Student: The target is an HPr domain-containing protein from Eubacteriales: MSEVKVMFNTLEDIRKYLRALDSFNGDLDLQYESQIVDGKSLLGILSLGIGKLLNLKLHYGNPDELMEKIGFCCCR

The starting antibody Fv, numbered sequentially along its heavy (HC) and light (LC) chains, is: VH: QVQLVQSGAEVKKPGASVKVSCKAFGYTLTSYLIHWVRQAPGQGLEWVGWIFPKSGYTKYAQKFQGRVTMTRDTSISTAYMELSRLRSDDTAVYYCARGIESLRSTSYDVWGQGTMVTVSS VL: DIQMTQSPSSVSASVGDRVTIACRASQDIRKSLNWYQQRPGKAPQLLIYAASSLQSGVPSRFSGSGSGTDFTLTINSLQPEDFATYYCQQGYEAPMTFGGGTKLEIK

Co-folded model of the target and the binder:
């Protein structure tokens, strides 16, 4: 799966994203510049920054299911 | 063990500022949010805001926006809250609390002992 | 903002009694509801998180229930140390908000 761009404007946006992924069977990371965190870690994601364009990297899992669940926070 | 220790009581005049410190013991300050909550004498609890010490990112309740600043010094495991342009209705005990952030809830499992700030003319 | 309404505002009870305290949220907060005990002159202490989960070190006579908008704290077989003020708090979204408190007094 290629990279997907996501952005969170509030802690509540991060929670909504994580709640959407609660049933997702996959492994993914979020990256900002050189920092990489577990894409399912609330405080990890917050440490990357609010309002920043993040790269989501899917290591395994169904990419169509992923996009269905998290499309609301995806960016161009 | 796990403990938050706050600075001592303050007496201030209207228009002044106050800065309250909150030192963390027994855990890594940068691993949790620090929330600030106040309680006016004989009243309930009111959320002021939070800081994430790892990044310095903050969120403030709207009523304090523009008057409150939350900071930290991670080298001494300490968070700070500064409230400016004090009014008599800012008289309260100010608590820092460690936030536990889960998918289901934000809760406060460890509280500082509180800092009484009295604003009197 | 999510408003938390707590009732009753005070209750008189005797040692050994069962007491129930209610908390209502102005909107659905799922199970993002916490309960705190505050003794006079002391900081609040967490009793229950996630509506029904008992914090470590809290006696089993405390229990919490509910989801959505209606929540209950129950204290079975009151002990002398339970006479305090109790607060509910929603942890669903900022600004984090508290109920007005319930003062539990000895009869």

Tutor: All structures and outcomes here are computed predictions, not measurements.

Student: HC S102 makes a backbone hydrogen bond to target R15, and HC R104 grazes target R19. Does HC S102→N/R104→P hold the target more firmly than the starting design?

Tutor: No, far less firmly, by prediction. No reliable pose emerges to explain it, though proline might distort the CDR-H3 loop.

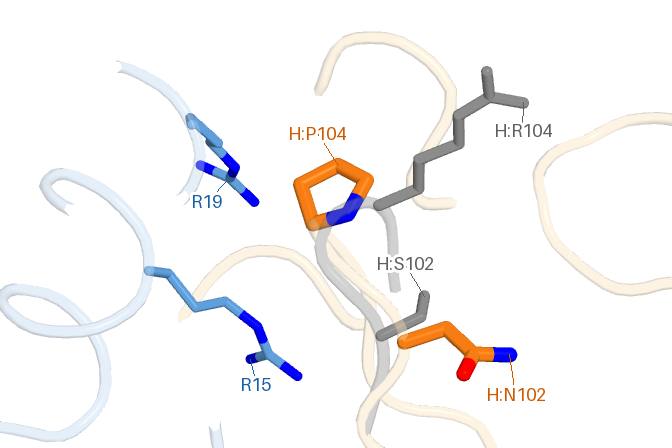
HC S102→N/R104→P is overlaid on the earlier pose near target R15 and R19, with old side chains gray, new ones orange and target residues blue. Dashes in these pictures mark polar contacts in a single prediction; a bond that most other predictions lack is treated as absent in the text.

Student: HC Y32 brushes target L43, and LC E93 rests against target E12. How does HC Y32→H/LC E93→D rank?

Tutor: About level with the start, which remains the current lead. LC D93 forms a salt bridge with target R19 but sits near negative E12, so attraction and repulsion may cancel.

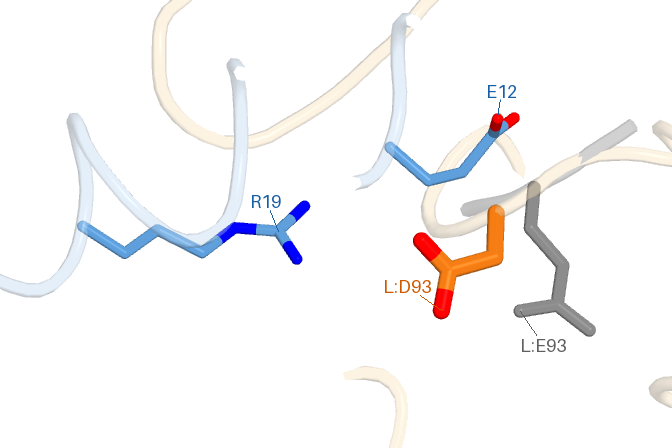
LC E93→D is shown with target E12 and R19.

Student: HC S55 skims target S47, and LC M96 has no lasting contact. Does HC S55→N/LC M96→Y bind more tightly?

Tutor: Yes, it is predicted to, and it becomes the current lead. HC N55 hydrogen-bonds to the backbone of target L46, and LC Y96 to target E12 and R15. Both seem to reach polar partners their predecessors miss, so neither gets sole credit.

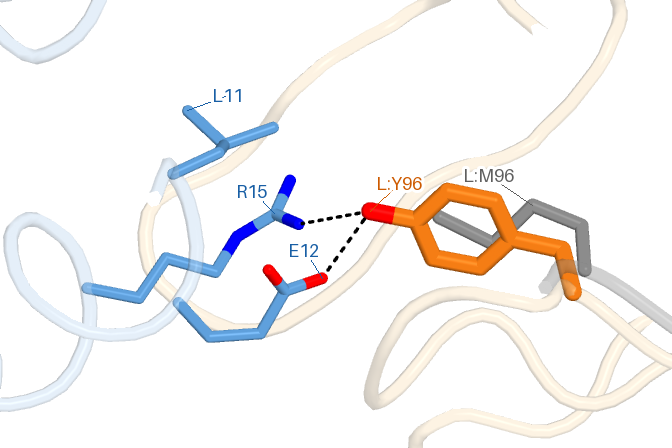
LC M96→Y is shown with target L11, E12 and R15.

Student: HC Y57 lies against target G49 and I50, and HC S105 makes a backbone hydrogen bond to target R15. With HC Y57→L/S105→G, is the complex more or less stable?

Tutor: Far more stable in the model, so both substitutions carry forward. HC L57 nestles against target L46 and I50, and HC N55 gains a bond to target S47's backbone, although HC G105 only grazes R15 and some other contacts disappear. Leucine may fit this hydrophobic patch better, while glycine may ease the loop's turn.

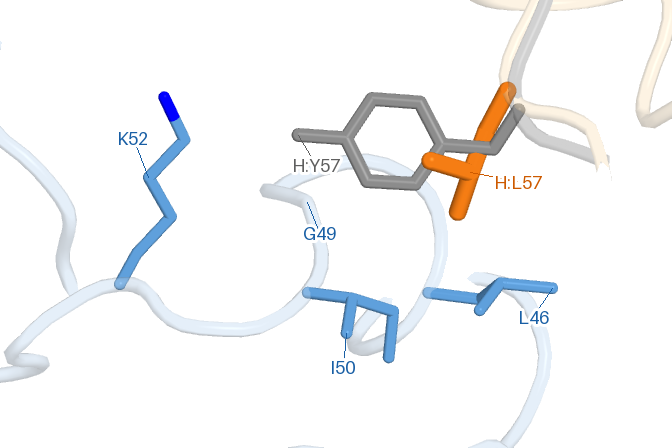
HC Y57→L is shown with target L46, G49, I50 and K52.

Student: HC G105 grazes target R15, and LC A94 makes a backbone hydrogen bond to target E12. Could HC G105→Q/LC A94→K weaken the interaction?

Tutor: Yes, the predicted loss is large. Without a trustworthy pose, crowding by the longer side chains is only a guess.

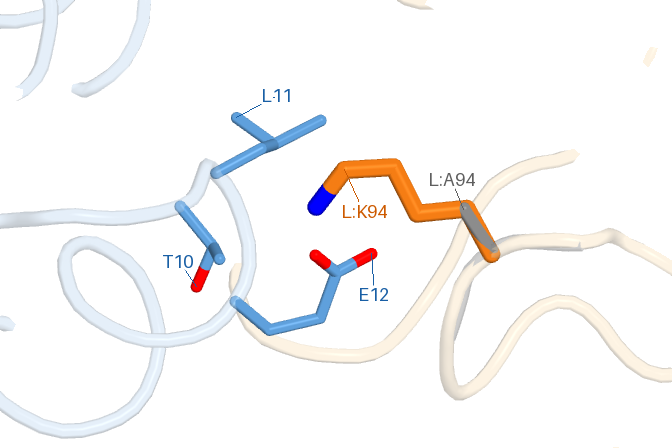
LC A94→K is overlaid on the earlier pose near target T10, L11 and E12.

Student: HC S31 brushes target L43, while HC W50 presses against target L11 and L46. Is HC S31→W/W50→L favourable for binding?

Tutor: No, it is predicted to be strongly unfavourable. HC W31 still only brushes L43, and HC L50 scarcely reaches L11. Leucine is probably too small to replace tryptophan's broad ring.

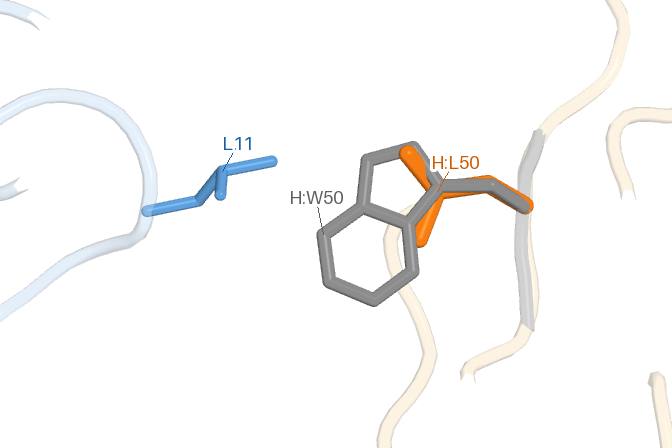
HC W50→L is shown with target L11.

Student: HC L103 leans on target L18 and R19. Where does HC W50→V/L103→Q, which also replaces that tryptophan, rank against the current lead?

Tutor: Far below it in predicted binding. HC V50 loses hold of target L11 and L46, and HC Q103 makes only glancing contacts. Lost hydrophobic packing is the likely cause.

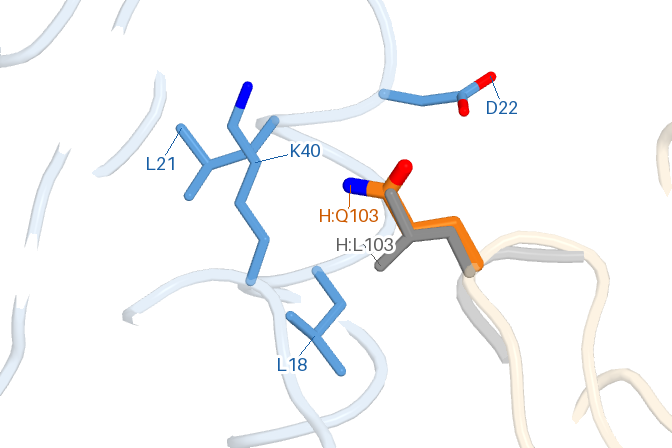
HC L103→Q is shown with target L18, L21, D22 and K40.

Student: HC F52 covers target L43, L46 and S47, and HC E101 forms a salt bridge with target R15. Does the HC F52→I/E101→W mutant bind more tightly?

Tutor: No, far less tightly, by prediction. No dependable pose shows why, but giving up both the phenyl ring and a charge pair is plausibly costly.

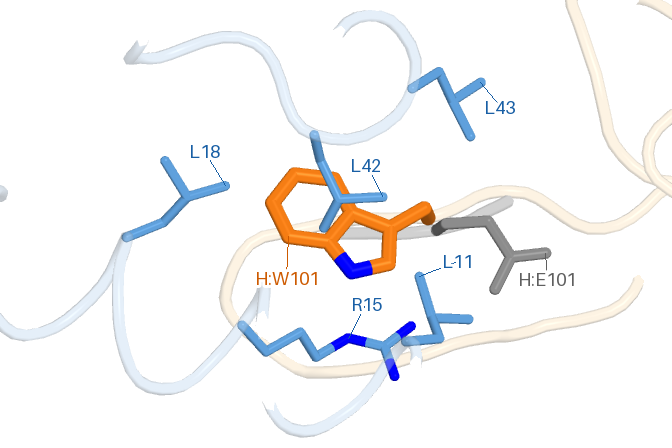
HC E101→W is overlaid on the earlier pose near target R15, L42 and L43.

Student: HC W50 meets target L11 and L46, and HC L57 meets target L46 and I50. Would HC W50→V/L57→M make the complex more or less stable?

Tutor: Much less stable, as modelled. HC M57 keeps leucine's partners while HC V50 has no steady contact, again suggesting that the tryptophan matters.

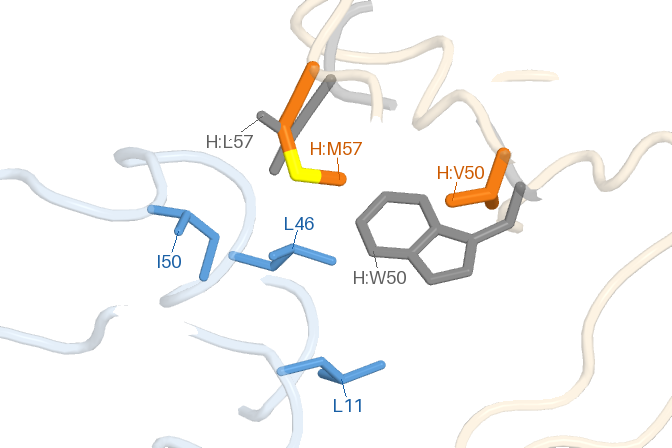
HC W50→V/L57→M is shown with target L11, L46 and I50.

Student: HC N55 bonds to the backbone of target L46 and S47, and HC G105 skims target R15. Could HC N55→G/G105→Y weaken binding?

Tutor: Yes, severe weakening is expected. HC Y105 makes a backbone hydrogen bond to R15, but HC G55 loses contact. Losing asparagine's amide probably hurts, and tyrosine may also constrain CDR-H3.

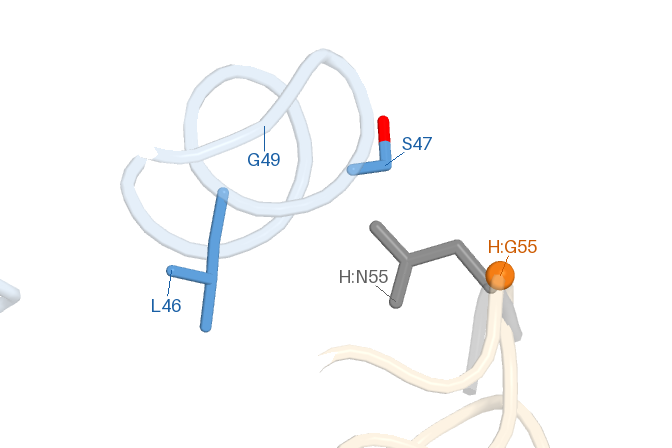
HC N55→G is shown with target L46, S47 and G49.

Student: Is HC F52→W/G105→L favourable, replacing the ring on target L43, L46 and S47 and the glycine beside target R15?

Tutor: No, it is computed to be highly unfavourable. Added bulk at either site might not fit, but the pose is too uncertain to tell.

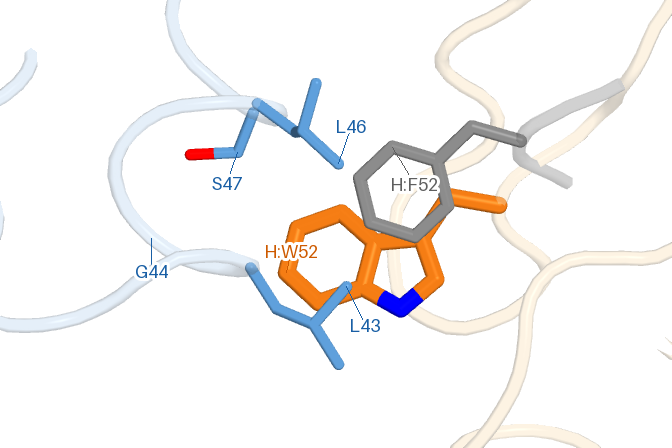
HC F52→W is shown with target L43, G44, L46 and S47.

Student: HC S102 and T106 both hydrogen-bond to target R15, the former through backbone. How does HC S102→W/T106→Q rank?

Tutor: Below the current lead in predicted binding. The pose shifts, neither new residue holds a contact, and HC E101 loses its salt bridge. The larger side chains appear to disrupt the network around target R15.

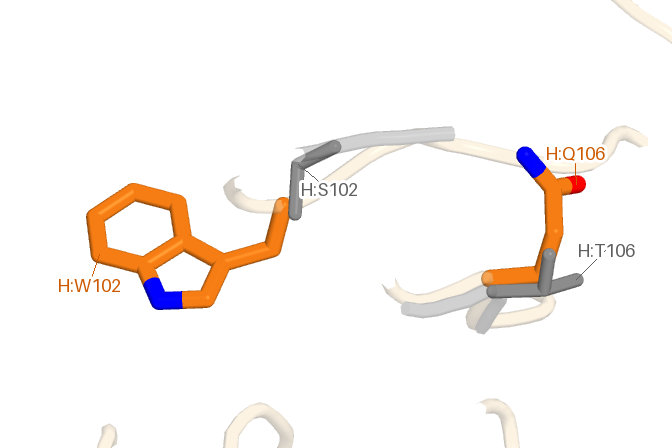
HC S102→W/T106→Q is shown with the old binder overlaid on the new pose.

Student: HC S31 grazes target L43, and HC F52 sits on target L43, L46 and S47. Does HC S31→R/F52→G leave the target bound more firmly?

Tutor: No, far less firmly in the model. HC R31 still just grazes L43, HC G52 holds nothing, and HC N55 loses its bond to L46. The ring may support neighbouring contacts as well as making its own.

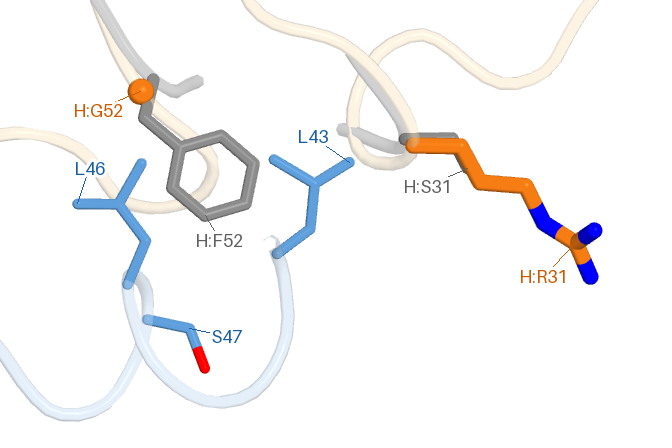
HC S31→R/F52→G is shown with target L43, L46 and S47.

Student: HC F52→V/L103→I replaces that same ring and the leucine on target L18 and R19. Is the complex more or less stable?

Tutor: Much less stable, by prediction. HC I103 keeps both partners, but HC V52 hardly reaches target L46, and HC W50 and L57 lose their packing there. That suggests valine is too small to hold this cluster together.

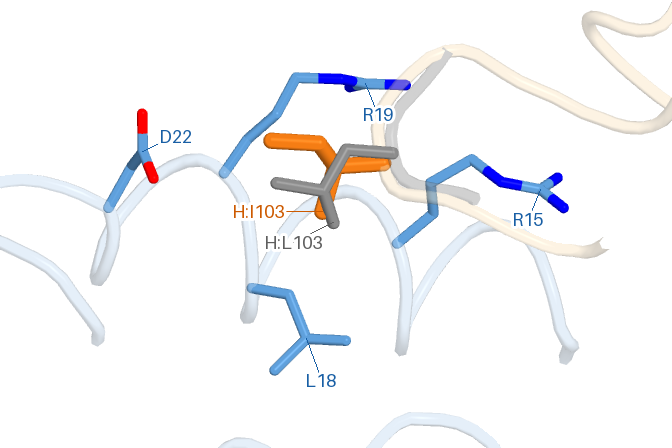
HC L103→I is shown with target R15, L18, R19 and D22.

Student: Could HC S31→A/L103→Q weaken binding, given serine's light touch on target L43 and leucine's packing against target L18 and R19?

Tutor: Unlikely; predicted binding stays similar, and the current lead stands. HC A31 remains peripheral, while HC Q103 rests on R19 and hydrogen-bonds to target D22, perhaps offsetting the lost L18 contact. This tolerance points to HC W50→V as the trouble in the earlier glutamine mutant.

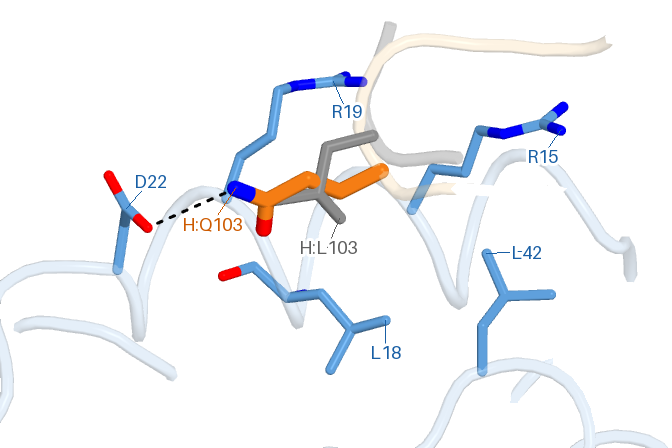
HC L103→Q is shown with target L18, R19 and D22.

Student: HC S107 has no lasting contact, and LC R30 sits near target R19, another positive charge. Is HC S107→Y/LC R30→Y favourable?

Tutor: It is predicted to be neutral and is not kept. Neither tyrosine engages the target, so the repulsion removed is probably minor.

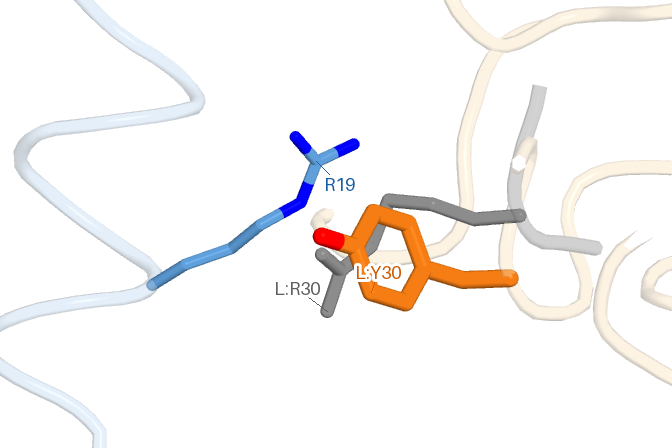
LC R30→Y is shown with target R19.

Student: HC S102 has its backbone bond to target R15, and HC L103 lies against target L18 and R19. Does HC S102→T/L103→D hold the target more firmly?

Tutor: Yes, more firmly by prediction, making it the current lead. Those contacts persist, HC D103 adds a backbone hydrogen bond to R19, and HC R104 gains a salt bridge with target D22. These gains may outweigh placing aspartate near the like-charged D22, though the two substitutions' effects cannot be separated.

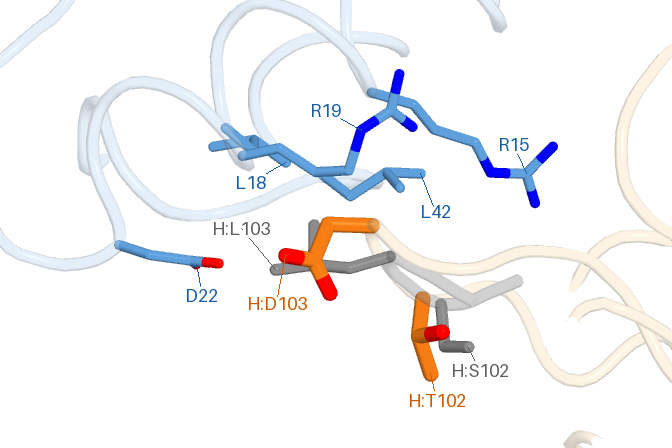
HC S102→T/L103→D is shown with target R15, L18, R19 and D22.

Student: HC F52 covers target L43, L46 and S47, and LC A94 has its backbone bond to target E12. Where does HC F52→V/LC A94→V rank?

Tutor: Far below the current lead in predicted binding. LC V94 keeps its bond, but LC Y96 loses its own to E12. HC V52 only skims L46, and HC W50 comes away from it, again implicating the missing ring.

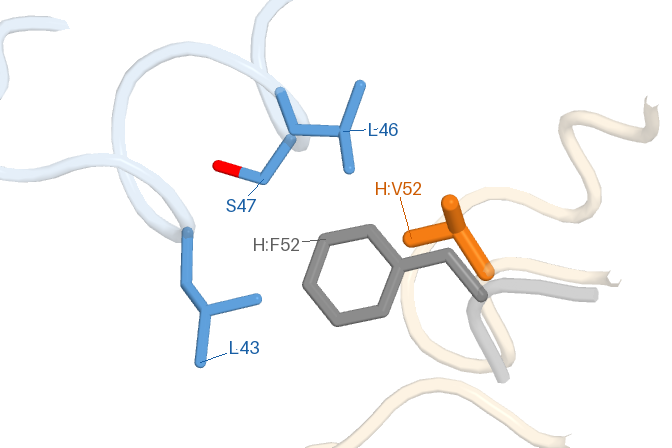
HC F52→V is shown with target L43, L46 and S47.

Student: Which design is best overall?

Tutor: The one carrying HC S55→N/Y57→L/S102→T/L103→D/S105→G and LC M96→Y, predicted to bind far better than the start: VH: QVQLVQSGAEVKKPGASVKVSCKAFGYTLTSYLIHWVRQAPGQGLEWVGWIFPKNGLTKYAQKFQGRVTMTRDTSISTAYMELSRLRSDDTAVYYCARGIETDRGTSYDVWGQGTMVTVSS VL: DIQMTQSPSSVSASVGDRVTIACRASQDIRKSLNWYQQRPGKAPQLLIYAASSLQSGVPSRFSGSGSGTDFTLTINSLQPEDFATYYCQQGYEAPYTFGGGTKLEIK

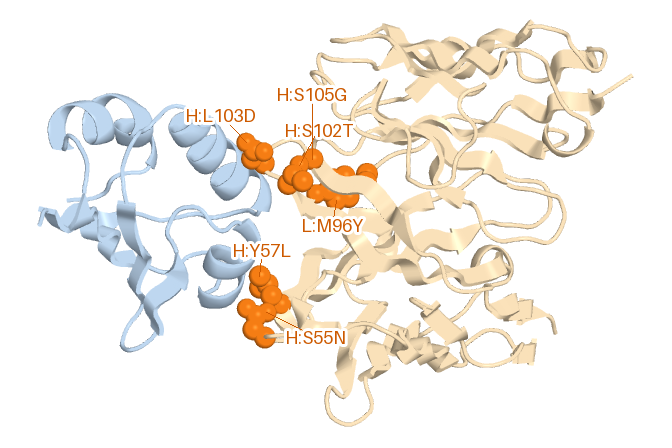
The final complex shows the target pale blue, the binder pale orange and the substituted side chains as orange spheres.

Student: What does this target want from a binder?

Tutor: The predictions favour hydrophobic cover for target L11, L43, L46 and I50, supplied by aromatic HC W50 and F52 and aliphatic HC L57, with HC N55's amide bonding to the adjacent target backbone. They also favour a polar network around target R15 and E12: acidic HC E101, small HC T102, G105 and T106, the hydroxyl of LC Y96, and a backbone bond from LC A94. HC 103 is more permissive, with aspartate doing well alongside HC T102 while HC R104 pairs with target D22.

They argue against shrinking HC W50, replacing HC F52, removing HC N55's amide, or putting bulky residues around target R15, although each warning rests on paired substitutions.